Biochemist: What surface does this nanobody cover on its target, an Fe2OG dioxygenase domain-containing protein from Betaproteobacteria?

The target sequence: MTAHLTDALLERGWVVDTTLFSREDVAALRVACEAEWRDGKFHEAATGRAEGQRRRAEIRSDSVLWLDEARPSPALSRYFAILDEIRVAVNRQLFLGLHDLEAHFAVFPEGTFYKKHLDRFRDDDARTLTAVLYLNEAWQPENGGQMRLYLDEDCTDYRDIEPEAGTLALFLSGRFWHEVLPARCPRLSVTGWFRRRNESLPW

The starting nanobody: EVQLVESGGGLVQPGRSLTLSCAASGSTIIDYIMGWYRQAPGKQRELVAALEGSRIRYADSVKGRFTISRDNAKNSIYLQMNSLRPEDTALYYCARLTLGPSSENYWGQGTQVTVSS

Predicted complex (target, then binder):
């Protein structure tokens, strides 16, 4: 099931998949995300790391809920199981040394965005592979909210990825600049970052 | 311009040995993930062995039989293949992989290894 992911990651460093998560898996995650949103469990997202972490609404304006892999709901258990299969396959085929995962629900309310950024900024950031699973049924292009994935360092070539339910985007966290274009409808996702061990590498 | 050139492939009987070489030019290999991949007809390409600094990994199917090594002075990596089996028959590729935005992955042209009676 994961051979097409690892082939694409090996060739170009990113891939979009619509086959790993069933409609039932995605629906369960959407329900869980919506329930936690209604219960007020989300926090406005921050930028930066550790002591430099700050909320910057002019850069990103989504809200997030960090997930606990140790005590997952049934919906999250499926999510983590599938991501663990990805981790194992990627480690076998790309030798990335992925150790663990941090993940959150993200909600972009109407009118929100995330400006162009890299998920891994500095040598001491262990994030190596980003996985974004979208939860939104029947998303229309005029709703905005695409993830624009820039394919070159100068950000002149790109692919827009619609946040349609069941779409999984994987990309090397230190390689691909990306942004979330302003959304005209609430936009729900689960974002995970596979991390290498807690040592910096020069890259 | 970075180039990887493999050599050392050939036809060999089961149980024998071969050494593959990959010479890199245009850039150092020291700070990169370097790997040997193989692809048999109709099969997906698979990682055989890789190194990054002192980290080394082998595919389960070759562990104990194959050894990857590096010679920094020659800007080269090697694959010593012992106790060869017919299922090791494949086109073998050298690769340089990276995680950063300013680097590209590079592939050699491949060298054929055929293990047959």

Structural biologist: It covers helical stretches around target Leu10 and Gln93, the loop bearing Phe95 and Leu96, and a patch including Arg175 and Arg196. The nanobody's framework meets the helices, CDR1 and CDR2 gather around Phe95, and CDR3 reaches from Leu10 to the arginines. All structures and outcomes here come from computation, not experiment. Numbering runs sequentially along each chain, with no antibody scheme.

Biochemist: What does swapping leucine 99 to glutamate in CDR3 do?

Structural biologist: The variant ranks lower than the start. Leu99 rests against target Leu96, Thr128 and Arg196, whereas the glutamate variant has no reliable pose. Despite the nearby arginine, this spot probably prefers a nonpolar side chain. The start remains the parent sequence, the best design so far and the basis for each comparison.

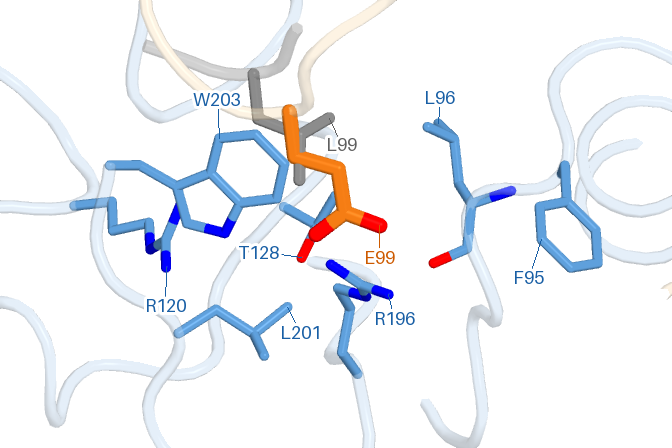
Leucine 99 to glutamate, overlaid on the parent pose, with the old side chain gray, the new one orange, and target residues including Leu96, Thr128 and Arg196 blue. The close-ups each come from a single predicted structure, whose polar contacts are dashed; only those that persist from model to model count as bonds in the text.

Biochemist: And arginine 55 to glycine, in CDR2?

Structural biologist: It ranks about the same, so the parent sequence stays. Arg55 lies against target Phe95 and hydrogen-bonds to its backbone, but sits near the like-charged target Arg196. Glycine makes no lasting contact, and the pose shifts: binder Gln44 and Pro101 gain target Thr6 and Phe176, while binder Leu99 leaves Thr128 and Arg196. The gains and losses may cancel.

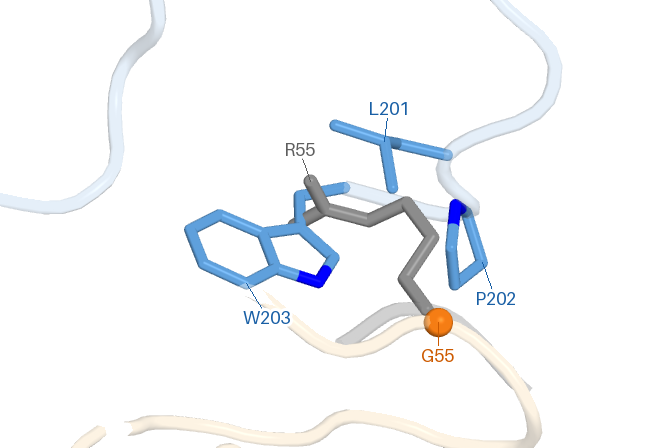
Arginine 55 to glycine, with the parent overlaid on the new pose, beside target Leu201, Pro202 and Trp203.

Biochemist: What about arginine 55 to methionine?

Structural biologist: That also scores level with the parent sequence and is not kept. Methionine still leans on target Phe95, and relief from charge repulsion may offset the lost hydrogen bond.

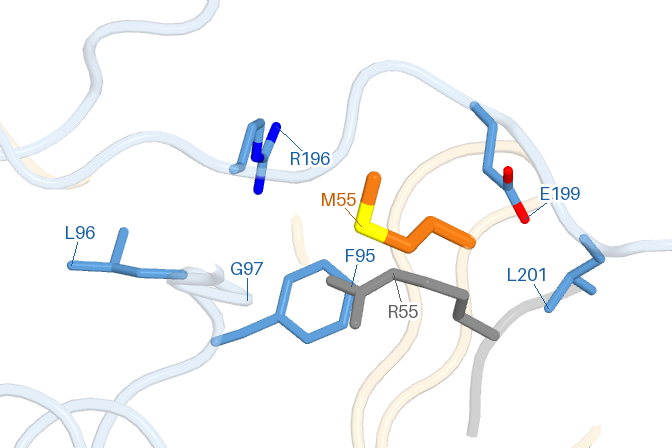
Arginine 55 to methionine, with target Phe95, Leu96 and Arg196.

Biochemist: And arginine 55 to lysine?

Structural biologist: It is predicted to bind far worse, with no dependable pose. Lysine keeps the charge, and losing arginine's hydrogen bond is tolerated with glycine and methionine, so the contacts don't explain this.

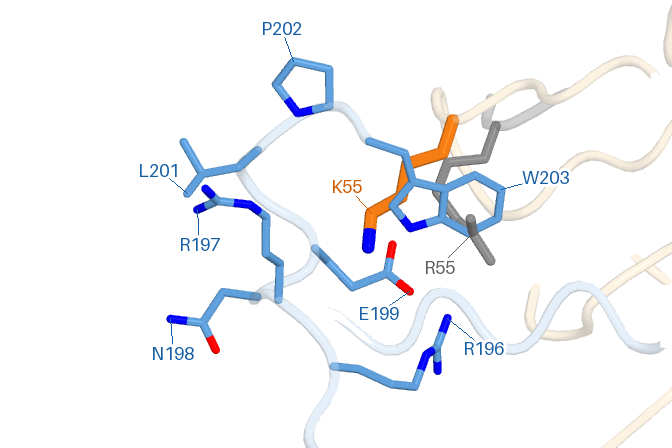
Arginine 55 to lysine, with target Arg196, Glu199 and Leu201.

Biochemist: How about leucine 51 to valine and arginine 55 to tyrosine in CDR2, with proline 101 to histidine in CDR3?

Structural biologist: This variant scores below the parent sequence. In the parent, Leu51 grazes target Phe95, Arg55 holds that same residue, and Pro101 rests on target Arg175. The variant cannot be placed reliably, and no single swap can be blamed.

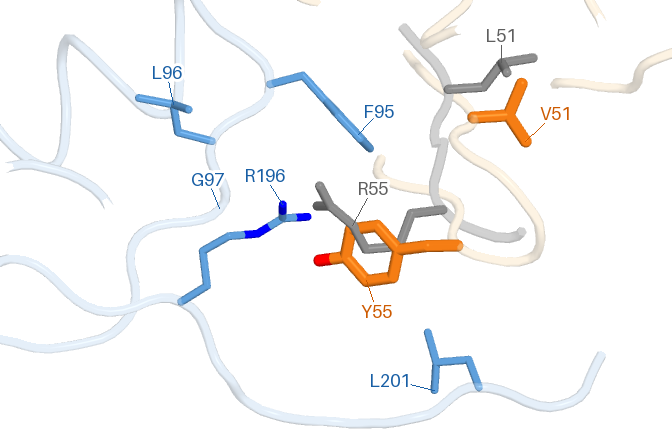
Arginine 55 to tyrosine and leucine 51 to valine, with target Phe95, Leu96 and Arg196.

Biochemist: What does arginine 57 to tyrosine do in CDR2?

Structural biologist: It ranks higher. Arg57 lies against target Arg92 and Phe95, while tyrosine keeps only Phe95. An aromatic ring may suit that phenylalanine, and removing a positive charge beside Arg92 may help too. Tyr57 enters the parent sequence.

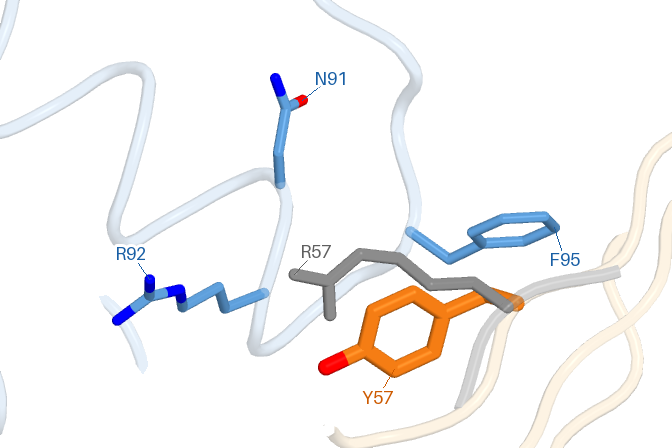
Arginine 57 to tyrosine, with target Asn91, Arg92 and Phe95.

Biochemist: How about glutamate 52 to glycine and serine 54 to glycine in CDR2, plus proline 101 to isoleucine?

Structural biologist: Predicted binding is far worse. Glu52 sits against target Phe95 and forms a salt bridge with Arg196, Ser54 has no regular partner, and Pro101 only skims target Glu153, Gly174 and Arg175. No trustworthy pose emerges. Losing the salt bridge is a plausible cause, though the swaps aren't separated.

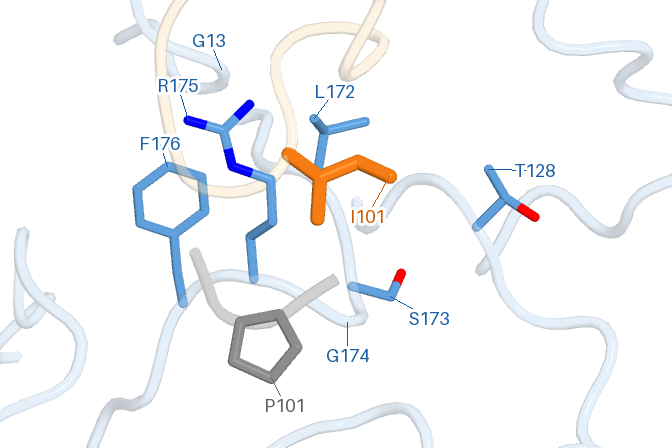
Proline 101 to isoleucine, overlaid on the parent pose, with target Leu172, Gly174 and Arg175.

Biochemist: And leucine 99 to aspartate?

Structural biologist: It scores far below the parent sequence. There, Leu99 nestles against target Thr128 and Arg196; the variant finds no convincing placement. As with glutamate, a carboxylate is probably costly to shield from water here, and it offers less nonpolar surface.

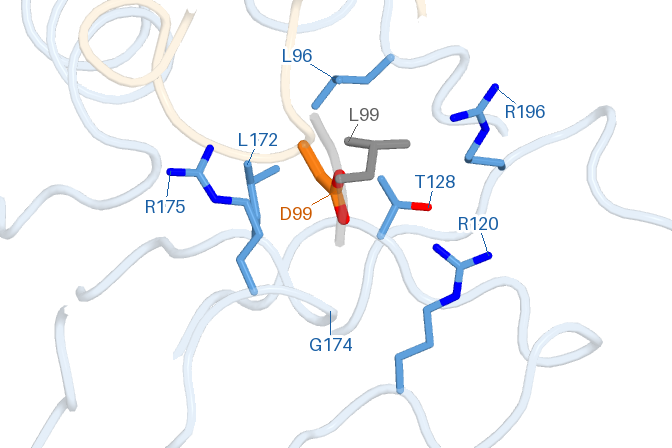
Leucine 99 to aspartate, overlaid on the parent pose, with target Leu96, Thr128 and Arg196.

Biochemist: What happens with glutamate 52 to aspartate?

Structural biologist: That ranks far lower, and its pose is uncertain. Aspartate keeps the charge but is one methylene shorter, which suggests that glutamate's reach matters for touching target Phe95 while pairing with Arg196.

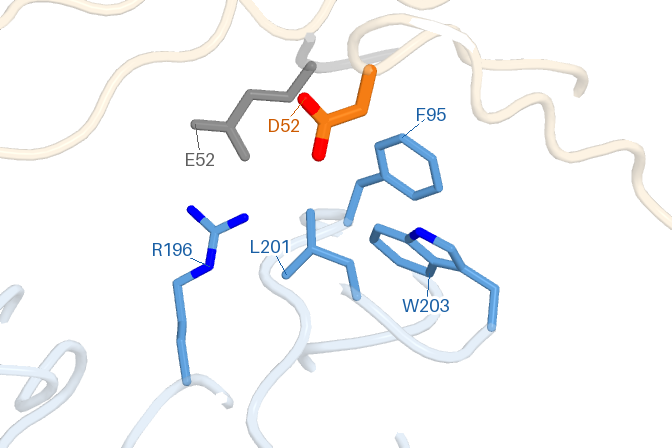
Glutamate 52 to aspartate, with target Phe95 and Arg196.

Biochemist: What about arginine 55 to valine, with threonine 98 to glutamine and proline 101 to glycine in CDR3?

Structural biologist: Together they are predicted to bind worse. Val55 keeps target Phe95 but lacks the hydrogen bond, and positions 98 and 101 make only glancing contacts before and after. In a shifted pose, binder Leu99 gains target Leu96, and the binder's Gly100 backbone bonds to target Leu10 and Arg175, but binder Tyr37 comes off Leu10. The new contacts apparently don't cover the losses.

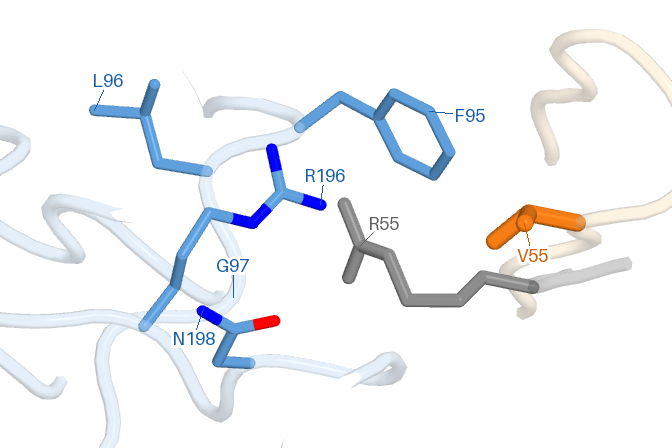
Arginine 55 to valine, with target Phe95, Leu96 and Arg196.

Biochemist: And serine 102 to glutamate, in CDR3?

Structural biologist: It ranks far below the parent sequence. Ser102 brushes target Glu153, so a glutamate could be repelled, although without a reliable pose that remains an inference.

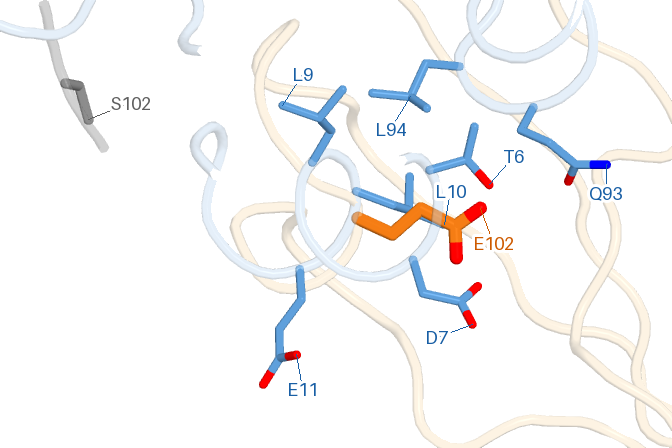
Serine 102 to glutamate, overlaid on the parent pose, with target Asp7, Leu10 and Glu11.

Biochemist: How about tyrosine 57 to glutamine, with threonine 98 to aspartate and serine 103 to glycine in CDR3?

Structural biologist: This variant is predicted to bind better and becomes the parent sequence. Gln57 stays against target Phe95 and adds hydrogen bonds to the backbones of Asn91 and Arg92, a job its amide suits. Where Ser103 only grazes target Arg175, Gly103 bonds to it through its backbone, perhaps helped by glycine's flexibility. Asp98, like threonine, just skims Arg175. The credit belongs to the set.

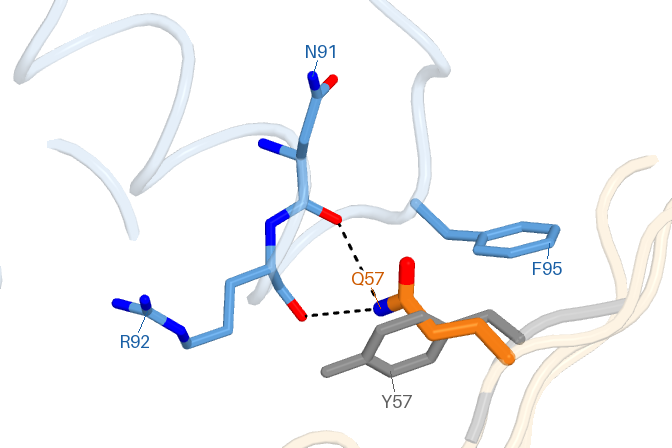
Tyrosine 57 to glutamine, with target Asn91, Arg92 and Phe95.

Biochemist: What about arginine 55 to glutamine, leucine 99 to glutamine and serine 102 to tyrosine?

Structural biologist: They score far below the parent sequence. Gln55 loses the hydrogen bond and most of the contact with target Phe95. Position 99 trades target Leu172 for Leu96 and Trp203, and Tyr102 presses on target Glu153, which serine only brushes. A polar residue at 99 may again be costly, but it isn't isolated here.

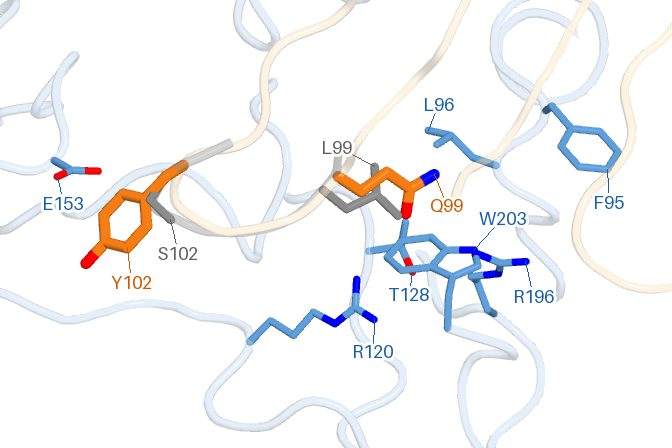
Leucine 99 to glutamine and serine 102 to tyrosine, with target Leu96, Glu153 and Trp203.

Biochemist: And glutamate 104 to arginine, in CDR3?

Structural biologist: That scores above the parent sequence and is carried forward. Either side chain makes only light contact with target Arg175. Elsewhere, the backbone of binder Arg45 regains a hydrogen bond to target Gln93 seen in the start. The effect may be indirect, since the local contacts don't account for it.

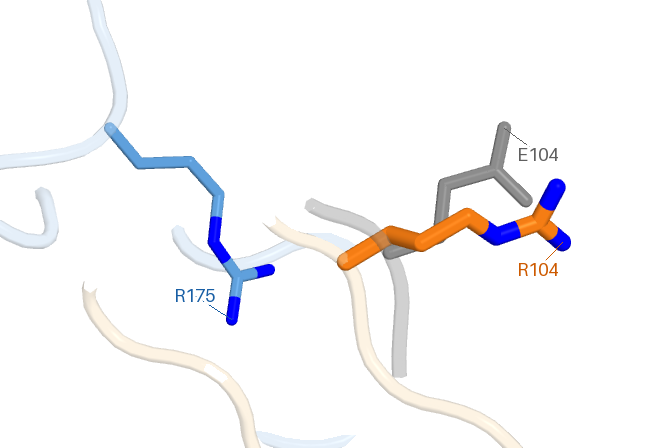
Glutamate 104 to arginine, with target Arg175.

Biochemist: How about arginine 55 to methionine, serine 102 to asparagine and glycine 103 to glutamate?

Structural biologist: The combination ranks far lower. Met55 scarcely reaches target Phe95, Asn102 settles against target Glu153, and Glu103 keeps the backbone bond to target Arg175. Binder Leu99 gains target Thr128, but binder Arg45 loses its bond to Gln93. Methionine alone is neutral in the starting sequence, so the CDR3 swaps or the combination may be responsible.

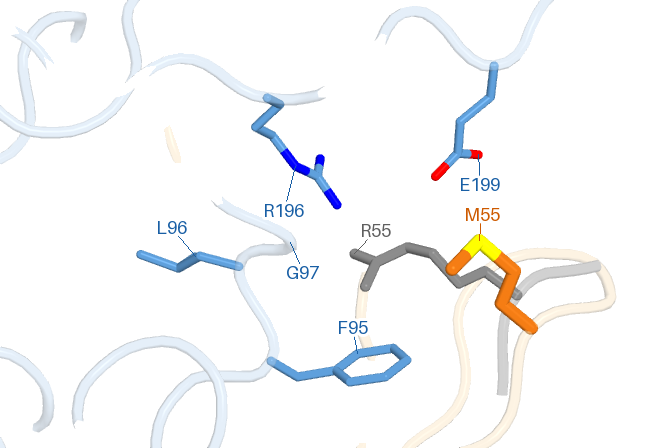
Arginine 55 to methionine, with target Phe95, Gly97 and Arg196.

Biochemist: What does leucine 99 to arginine do?

Structural biologist: It is predicted to bind far worse. Leu99 touches target Leu96 and Leu172. Arginine keeps Leu96 and adds a backbone bond to target Arg175, but brings its charge near target Arg120 and Arg196. Binder Leu97 gains target Leu10, while binder Asp98 and Asn105 lose hydrogen bonds to Arg175. With the acidic variants, this suggests that neither charge suits the site.

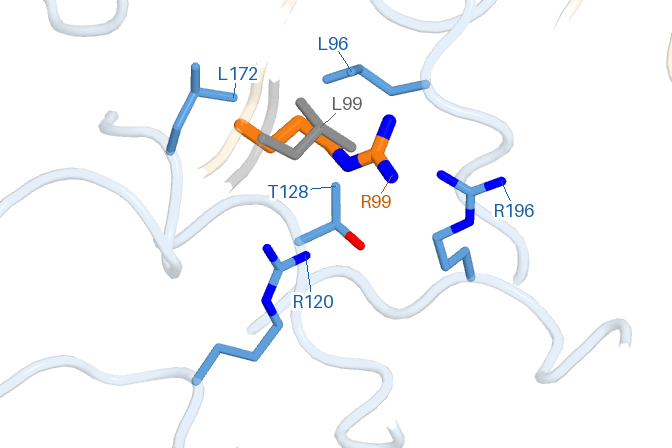
Leucine 99 to arginine, with target Leu96, Arg120, Leu172 and Arg196.

Biochemist: And alanine 50 to methionine and leucine 51 to asparagine in CDR2, with aspartate 98 to arginine?

Structural biologist: This variant scores far below the parent sequence and has no credible pose. In the parent, Ala50 sits against target Phe95, Leu51 grazes it, and the Asp98 backbone bonds to target Arg175. Methionine might crowd Phe95, asparagine might unsettle CDR2, or arginine might repel Arg175; the variant can't distinguish these.

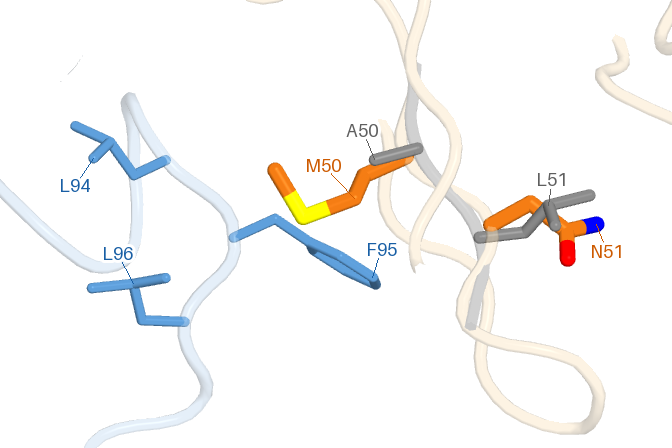
Alanine 50 to methionine and leucine 51 to asparagine, overlaid on the parent pose, with target Leu94, Phe95 and Leu96.

Biochemist: Which design ranks highest overall?

Structural biologist: The one that differs from the start by arginine 57 to glutamine, threonine 98 to aspartate, serine 103 to glycine and glutamate 104 to arginine. It is predicted to bind far better than the start, with a confidently modelled interface.

Its sequence: EVQLVESGGGLVQPGRSLTLSCAASGSTIIDYIMGWYRQAPGKQRELVAALEGSRIQYADSVKGRFTISRDNAKNSIYLQMNSLRPEDTALYYCARLDLGPSGRNYWGQGTQVTVSS

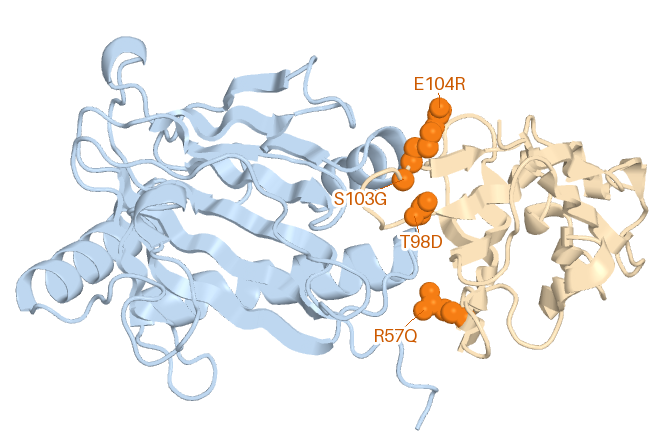
The whole final complex, with the target pale blue, the binder pale orange, and side chains that differ from the start as orange spheres.

Biochemist: So what does this target want from a binder?

Structural biologist: The predictions favor surrounding target Phe95 with binder Ile33, Ala50, Arg55 and Gln57. At 57, tyrosine outranks arginine, and glutamine, which also bonds to the target backbone, belongs to the best combination. Framework Tyr37 and Trp107 cover target Leu10, and the backbones of binder Arg45 and Leu47 hold target Gln93, though no swap tests these.

They also favor a full-length glutamate at 52 for target Arg196, a nonpolar leucine at 99, and a CDR3 whose Asp98, Gly103 and Asn105 hydrogen-bond to target Arg175, with arginine rather than glutamate at 104. Position 55 tolerates glycine or methionine as single swaps. They disfavor lysine at 55, aspartate at 52, glutamate at 102 and either charge at 99.